# Side-chain chemistry at the interface of a minibinder and a DUF2442 protein

A protein surface built largely from loops, with aromatic and aliphatic side chains lying among charged ones, poses a problem of balance. A binder must cover the nonpolar groups without stranding the polar ones, which give up water when an interface closes over them. Such a site was examined on a DUF2442 domain-containing protein from Prolixibacteraceae, using a 77-residue minibinder. Every structure and binding outcome described here was computed, and none was measured.

Target sequence: MDTVLSAKNRAKKRKDNSENKVEKKTIKVENARYVDGYKIEIEFNDHSFKTIDFGIFLTNRPHPQYNKYNDTELFKQFKIEDGNLVWGENWDLIFPVIQLYRGNINV

Starting binder sequence: SIRRLILRLRLKSGREVEIEVLLDDDEISQENLLEAVEKARRLKEESDSYETAMKAIKALANGDEEKAEEYMKELSQ

Predicted structure:
Amino acid sequence: MDTVLSAKNRAKKRKDNSENKVEKKTIKVENARYVDGYKIEIEFNDHSFKTIDFGIFLTNRPHPQYNKYNDTELFKQFKIEDGNLVWGENWDLIFPVIQLYRGNINV
Amino acid sequence: SIRRLILRLRLKSGREVEIEVLLDDDEISQENLLEAVEKARRLKEESDSYETAMKAIKALANGDEEKAEEYMKELSQ
Repeated sequence: MDTVLSAKNRAKKRKDNSENKVEKKTIKVENARYVDGYKIEIEFNDHSFKTIDFGIFLTNRPHPQYNKYNDTELFKQFKIEDGNLVWGENWDLIFPVIQLYRGNINV
Repeated sequence: SIRRLILRLRLKSGREVEIEVLLDDDEISQENLLEAVEKARRLKEESDSYETAMKAIKALANGDEEKAEEYMKELSQ
């Protein structure tokens, strides 16, 4: 049952894409839970979990648009919108979901 | 390889502003994503296309380039 289709998938594996990632499936944030400090446990739509420490990012990449999230009471007010982890009414802070998924938000 | 995507927003004044979004190997960096959001936010009150531009940027944050291109096409109206 995996003749031409399997070979096609392997040959089209990433189709000039750069990486051998999960097949064309868009990874989305499904849930997120504040842990402590600047740590958030994130559940993705594939049922995997990753705990990300955003404190390193906030310390190393300050910016007027999101510096207010150094206040943990504001930092805790993150939301999930359309599969994205976001802060603020107008998305003061957002990360590419693939970076959250890989756990490498500082690259 | 670097790819450039252009979001064209028409201002109420009649001017057009472009927001350039860079993709490296079809992925947007956090820095480029933030920059795109920042540029779009500055035009919130000056452009009727703000919501559509943010939808395109949101799709890029998900890695959904196909949906992002749909919104970018909508911007050209």

In the starting model, the binder met the target through its first two helices and the loop preceding them. A script chose the mutations, and each was made on the running best, initially the starting design.

## A61V

Binder A61, in helix 2, shared a backbone-to-backbone hydrogen bond with target V97. The predicted outcome of A61V was a large loss of binding. The variant could not be placed on the target with confidence. Because the two main chains met here, there was probably little room for a branched side chain. Alanine was retained.

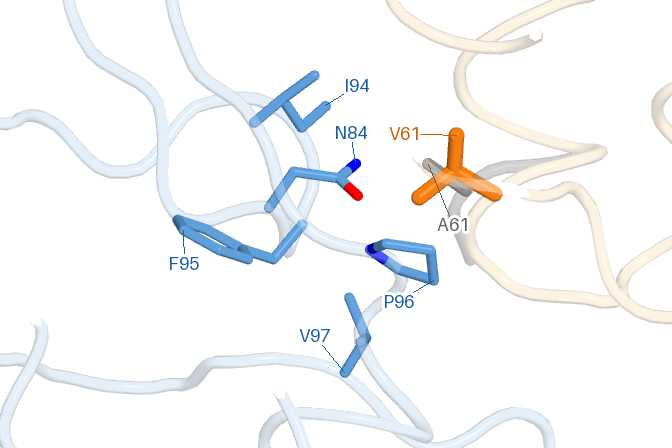
A61V near target N84, I94, F95, P96 and V97, with the old side chain in gray, the new one in orange and target residues in blue. The close-ups each come from a single predicted structure, whose polar contacts are dashed; only those that persist from model to model count as bonds in the text.

## L34F

Binder L34, in helix 1, rested against target Y66. With L34F, the binder was a stronger predicted hit and became the running best. Phenylalanine reached target H63 and Q65 as well as Y66, suggesting that its broad ring covered this loop more fully. Elsewhere, binder R41 gained a hydrogen bond to the backbone of target N90, while binder N62 and D64 met target K28 and T26, respectively.

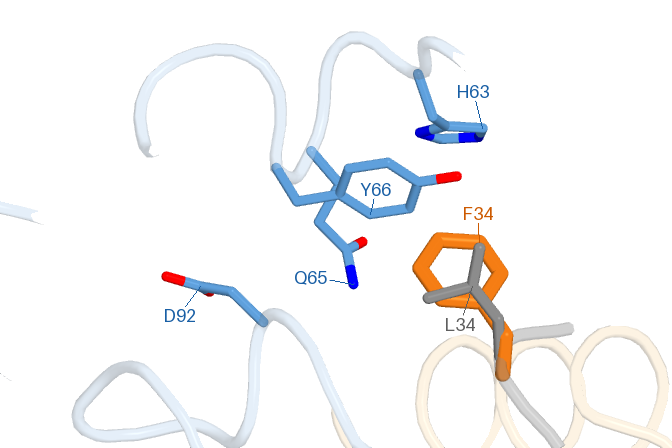
L34F beside target H63, Q65, Y66 and D92.

## E27R

Binder E27, in the loop before helix 1, formed a salt bridge with target R102. Benchmarked against the running best, E27R ranked lower for predicted binding and was discarded. The arginine lay close to R102, so an attraction had presumably become a repulsion. Binder N62 also shifted its hydrogen bond from the backbone of target G83 to that of D82.

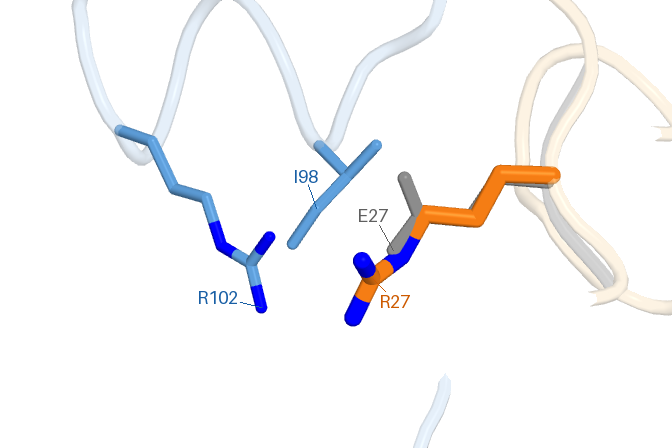
E27R with target I98 and R102.

## E27V

E27V put a small hydrophobic residue in place of the same glutamate that paired with target R102. With it, the binder appeared in the model to bind less tightly. Valine touched target I98, but the salt bridge was gone, as was the contact between binder D64 and target T26. Since valine is uncharged, losing the ion pair seemed costly even without repulsion. E27 stayed.

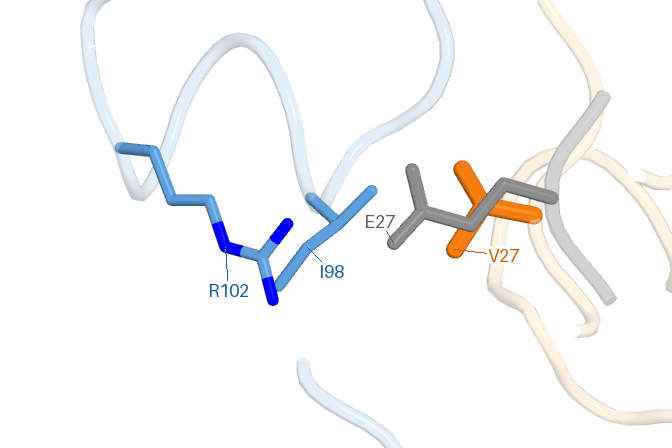
E27V with target I98 and R102.

## M54E

Binder M54, in helix 2, lay against target W91. Against the running best, M54E was predicted to lose on binding, and it was set aside. Glutamate found no lasting partner, probably because a carboxylate is better served by water than by a tryptophan ring. The hydrogen bonds from binder K44 to target N90 and from the binder K58 backbone to target N84 also disappeared, and binder R41 exchanged packing against target Q65 for a hydrogen bond.

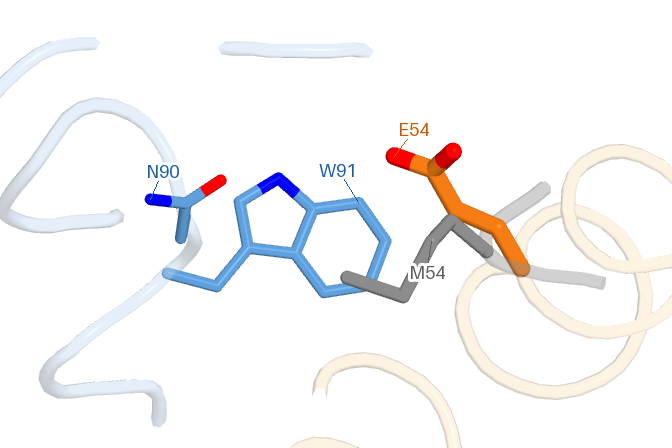
M54E next to target N90 and W91.

## E66K

Binder E66, in helix 3, had no persistent contact with the target. Predicted binding after E66K was about the same, so the running best stood. Lysine likewise remained unengaged, which would explain why reversing the charge mattered little. The contact between binder D64 and target T26 lapsed without evident cost.

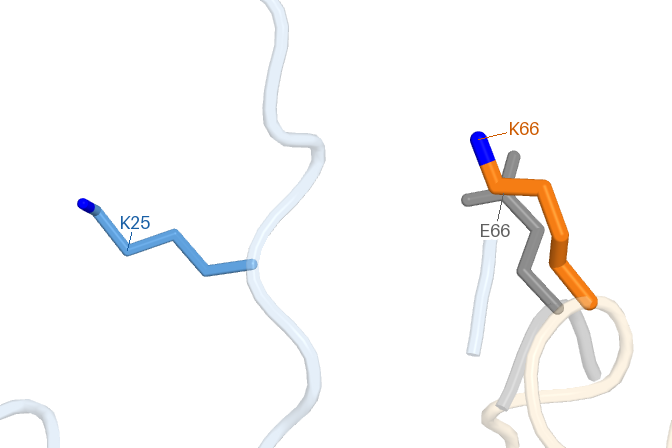
E66K and target K25.

## V37P

Binder V37, in helix 1, contacted target W91. The computed outcome of V37P was a severe loss of binding, and valine was kept. No reliable arrangement of the complex emerged. Proline lacks the amide hydrogen that a helix needs, so it may have distorted helix 1 and displaced several interface residues together.

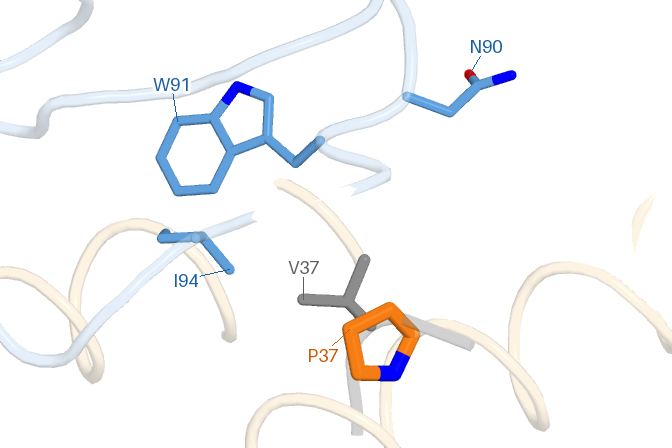
V37P near target N90, W91 and I94.

## E27Y

E27Y replaced the binder's salt bridge partner for target R102 with an aromatic residue. The resulting binder was a weaker predicted hit and was not carried forward. Like valine, tyrosine settled against target I98, and binder D64 lost touch with target T26. Positive, aliphatic and aromatic replacements had all fallen short, pointing to the negative charge as the useful feature of E27.

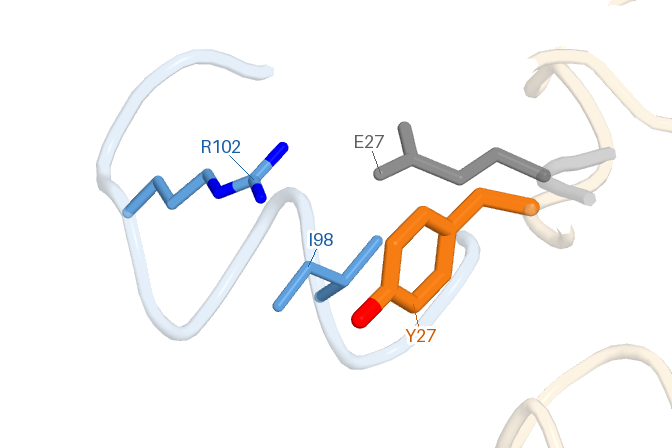
E27Y with target I98 and R102.

## E66H

E66H returned to the helix 3 glutamate that had no regular partner on the target. Benchmarked against the running best, the variant ranked about equally for computed binding and was not adopted. Histidine made no durable contact either, and binder D64 again parted from target T26. This position seemed to lie outside the working interface.

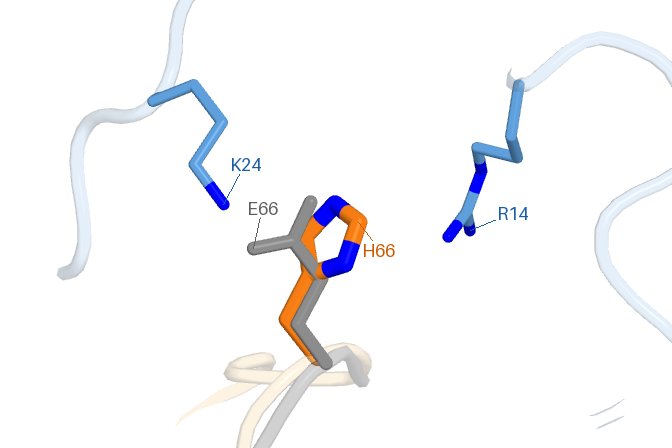
E66H with target R14 and K24, the old binder laid onto the new pose.

## L33N

Binder L33, in helix 1, nestled against target I94, F95 and P96. With L33N, the binder was predicted to bind far less tightly, and leucine remained. The model offered no trustworthy binding geometry. Asparagine approaches leucine in size, so the likely fault was polarity: an amide among three nonpolar side chains would shed water with few hydrogen bonds in return.

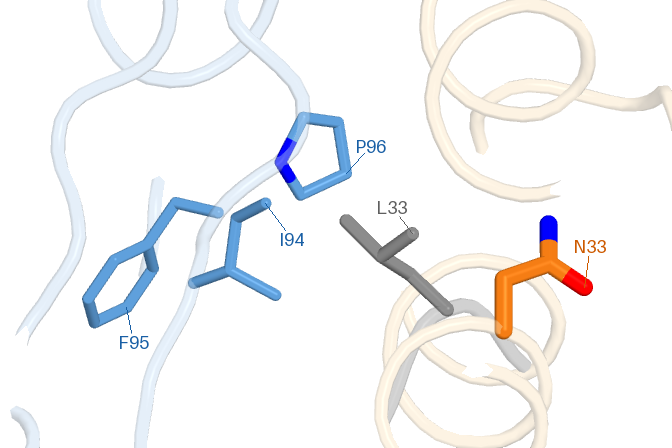
L33N with target I94, F95 and P96, the variant laid onto the earlier design's pose.

## A61P

A61P altered the binder alanine whose main chain was hydrogen bonded to target V97. Against the running best, it was expected to lose heavily on binding and was dropped. The bond survived, proline touched target N84, and binder N62 gained a hydrogen bond to the backbone of target I27. However, binder R41, M54 and K58 lost their packing against target Q65, W91 and D82, respectively. Fitting the ring into this close approach may have strained helix 2 or shifted the binder.

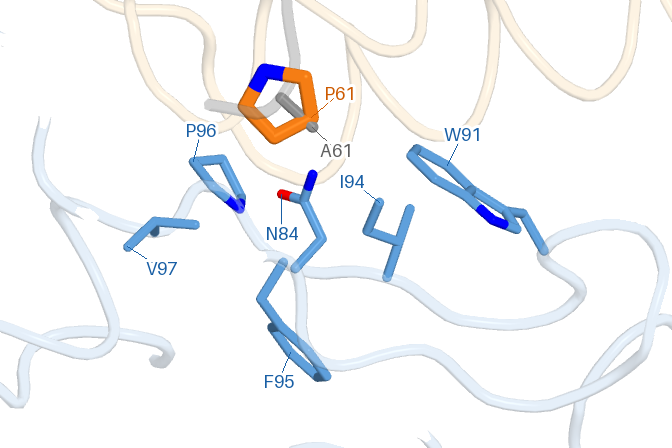
A61P among target N84, W91, I94, F95, P96 and V97.

## F34K

Binder F34 spanned target H63, Q65 and Y66. Modelled binding after F34K was weaker, so phenylalanine stayed. Lysine touched and hydrogen bonded to H63 but left Q65 and Y66. Binder R41 also lost its bond to the target N90 backbone, and binder D64 its contact with target T26. One polar link apparently could not replace the coverage of a ring.

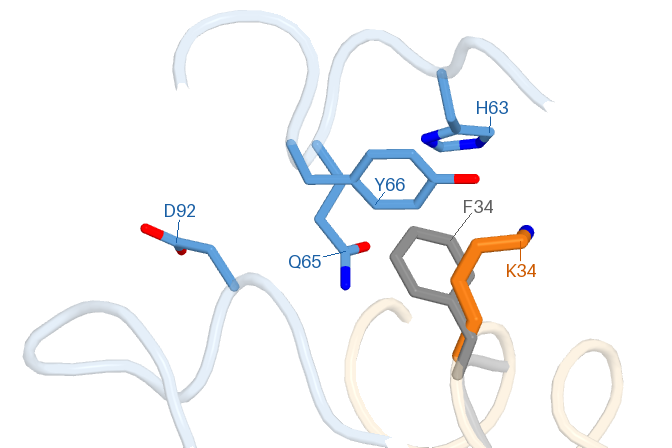
F34K beside target H63, Q65, Y66 and D92.

## N62I

Binder N62, in helix 2, touched target K28 and hydrogen bonded to target N84 and the backbone of G83. The predicted outcome of N62I was a gain in binding, making this design the running best. Isoleucine fitted against target T26, K28, G83 and V97, while binder D64 left T26. Hydrogen bonds that compete with water often yield little net benefit, and burying nonpolar surface was plausibly worth more here.

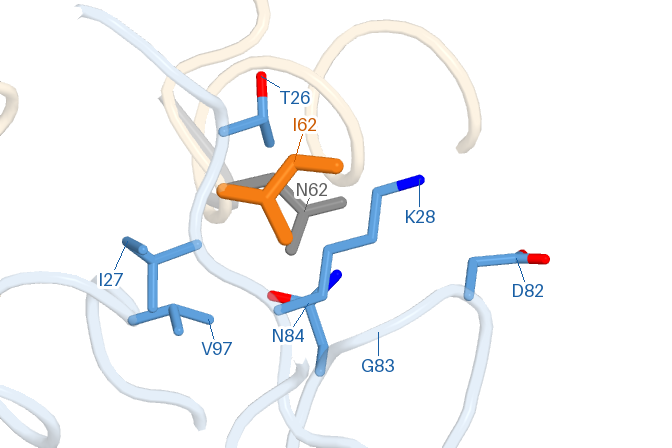
N62I among target T26, I27, K28, D82, G83, N84 and V97.

## A61K

A61K placed a long, charged side chain where the binder backbone bonded to target V97. This binder was a much weaker predicted hit and was discarded. Its position on the target could not be established with confidence. Valine, proline and lysine differ chemically but are all larger than alanine, so lack of space was the simplest common explanation.

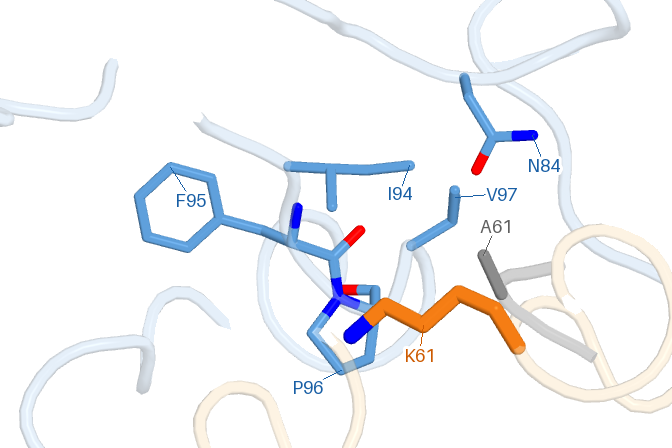
A61K with target N84, I94, F95, P96 and V97, the variant laid onto the earlier design's pose.

## K58A

Binder K58, in helix 2, formed salt bridges with target E81 and D82, lay against D82 and W91, and hydrogen bonded through its backbone to N84. Benchmarked against the running best, K58A ranked higher for predicted binding and took its place. Alanine kept the W91 contact and the backbone bond but gave up both salt bridges. The contacts alone did not explain the gain. Alanine may have stabilized the helix or avoided the cost of immobilizing a flexible lysine.

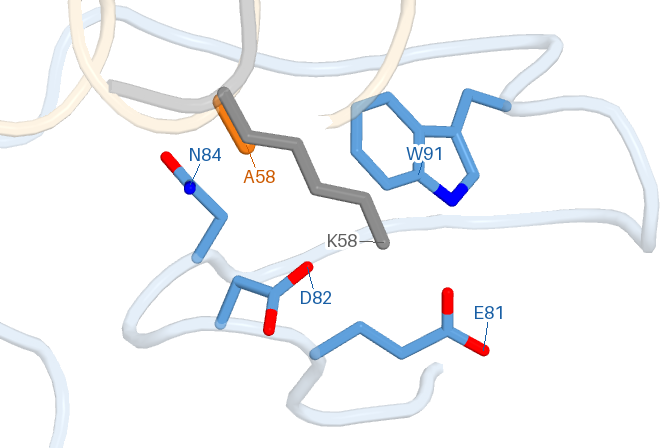
K58A with target E81, D82, N84 and W91.

## K67E

Binder K67, in helix 3, made no sustained contact with the target. With K67E, the binder appeared in the model to bind about as tightly, and the running best was unchanged. Glutamate also had no partner, consistent with a position too distant for its charge to matter.

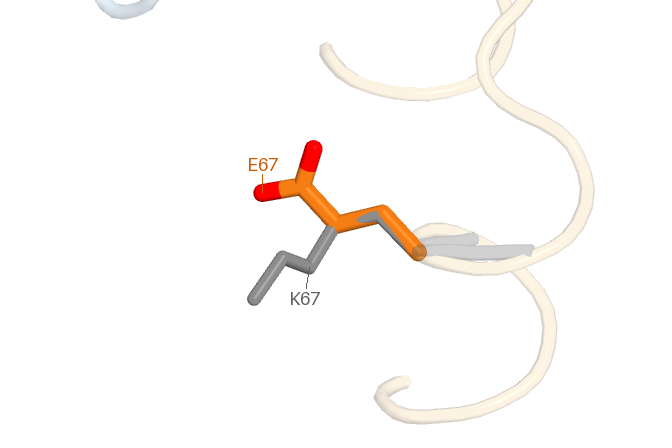
K67E, with no target residue close enough to be drawn.

## E38H

Binder E38, in helix 1, only grazed target H63 and Q65. Against the running best, E38H was predicted to tie on binding, and it was not retained. Histidine formed a hydrogen bond with Q65, but at what was probably an exposed edge, this may merely have replaced a bond to water.

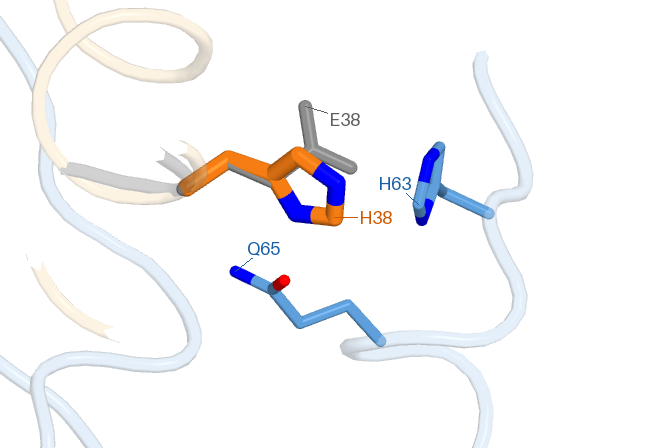
E38H beside target H63 and Q65.

## E38M

E38M substituted a flexible, nonpolar side chain for the glutamate that brushed target H63 and Q65. Computed binding afterward was essentially the same, so E38 remained. Methionine leaned on Q65, while binder R41 lost its packing against target Q65 and D92, perhaps offsetting any benefit. Neither kind of added contact at position 38 had made a discernible difference.

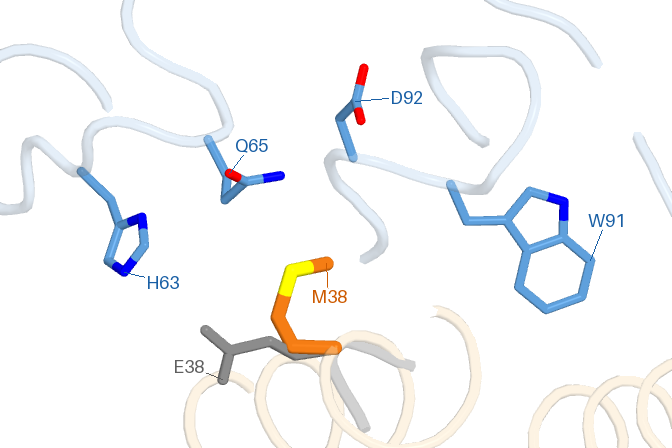
E38M with target H63, Q65, W91 and D92.

## The resulting design

The best design overall combined L34F, N62I and K58A. It was predicted to bind far better than the starting design, and its interface was modelled with confidence.

Final binder sequence: SIRRLILRLRLKSGREVEIEVLLDDDEISQENLFEAVEKARRLKEESDSYETAMKAIAALAIGDEEKAEEYMKELSQ

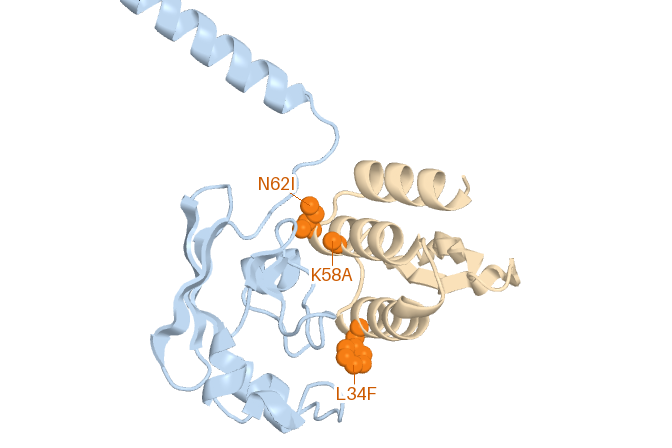
The whole final complex, with the target in pale blue, the binder in pale orange and the side chains that differ from the start as orange spheres.

## What the target asks of a binder

The predictions favored a nonpolar core, with binder L33 against target I94, F95 and P96, and binder V37 and M54 against target W91. On its flanks they favored an aromatic ring at binder position 34, covering target H63, Q65 and Y66, and a branched hydrophobic residue at 62, beside target K28, G83 and V97. Alanine was preferred at binder positions 58 and 61, where the main chain bonded to target N84 and V97, and an acidic residue at 27, opposite target R102.

Other contacts in the final model were never tested by mutation. Binder I28 met target P96, and binder Q30 lay against target F57, F95 and P96 while bonding to the I94 backbone. Binder R41 and K44 hydrogen bonded to target N90, and salt bridges joined binder E31, R41 and K55 to target R61, D92 and D82, respectively.

The predictions argued against polar or charged replacements at binder positions 33, 34 and 54, proline at 37, added bulk at 61 and loss of the negative charge at 27. Positions 38, 66 and 67 tolerated the mutations tried. Overall, they favored close nonpolar fit and selected polar contacts, since an extra hydrogen bond or salt bridge did not by itself ensure better predicted binding.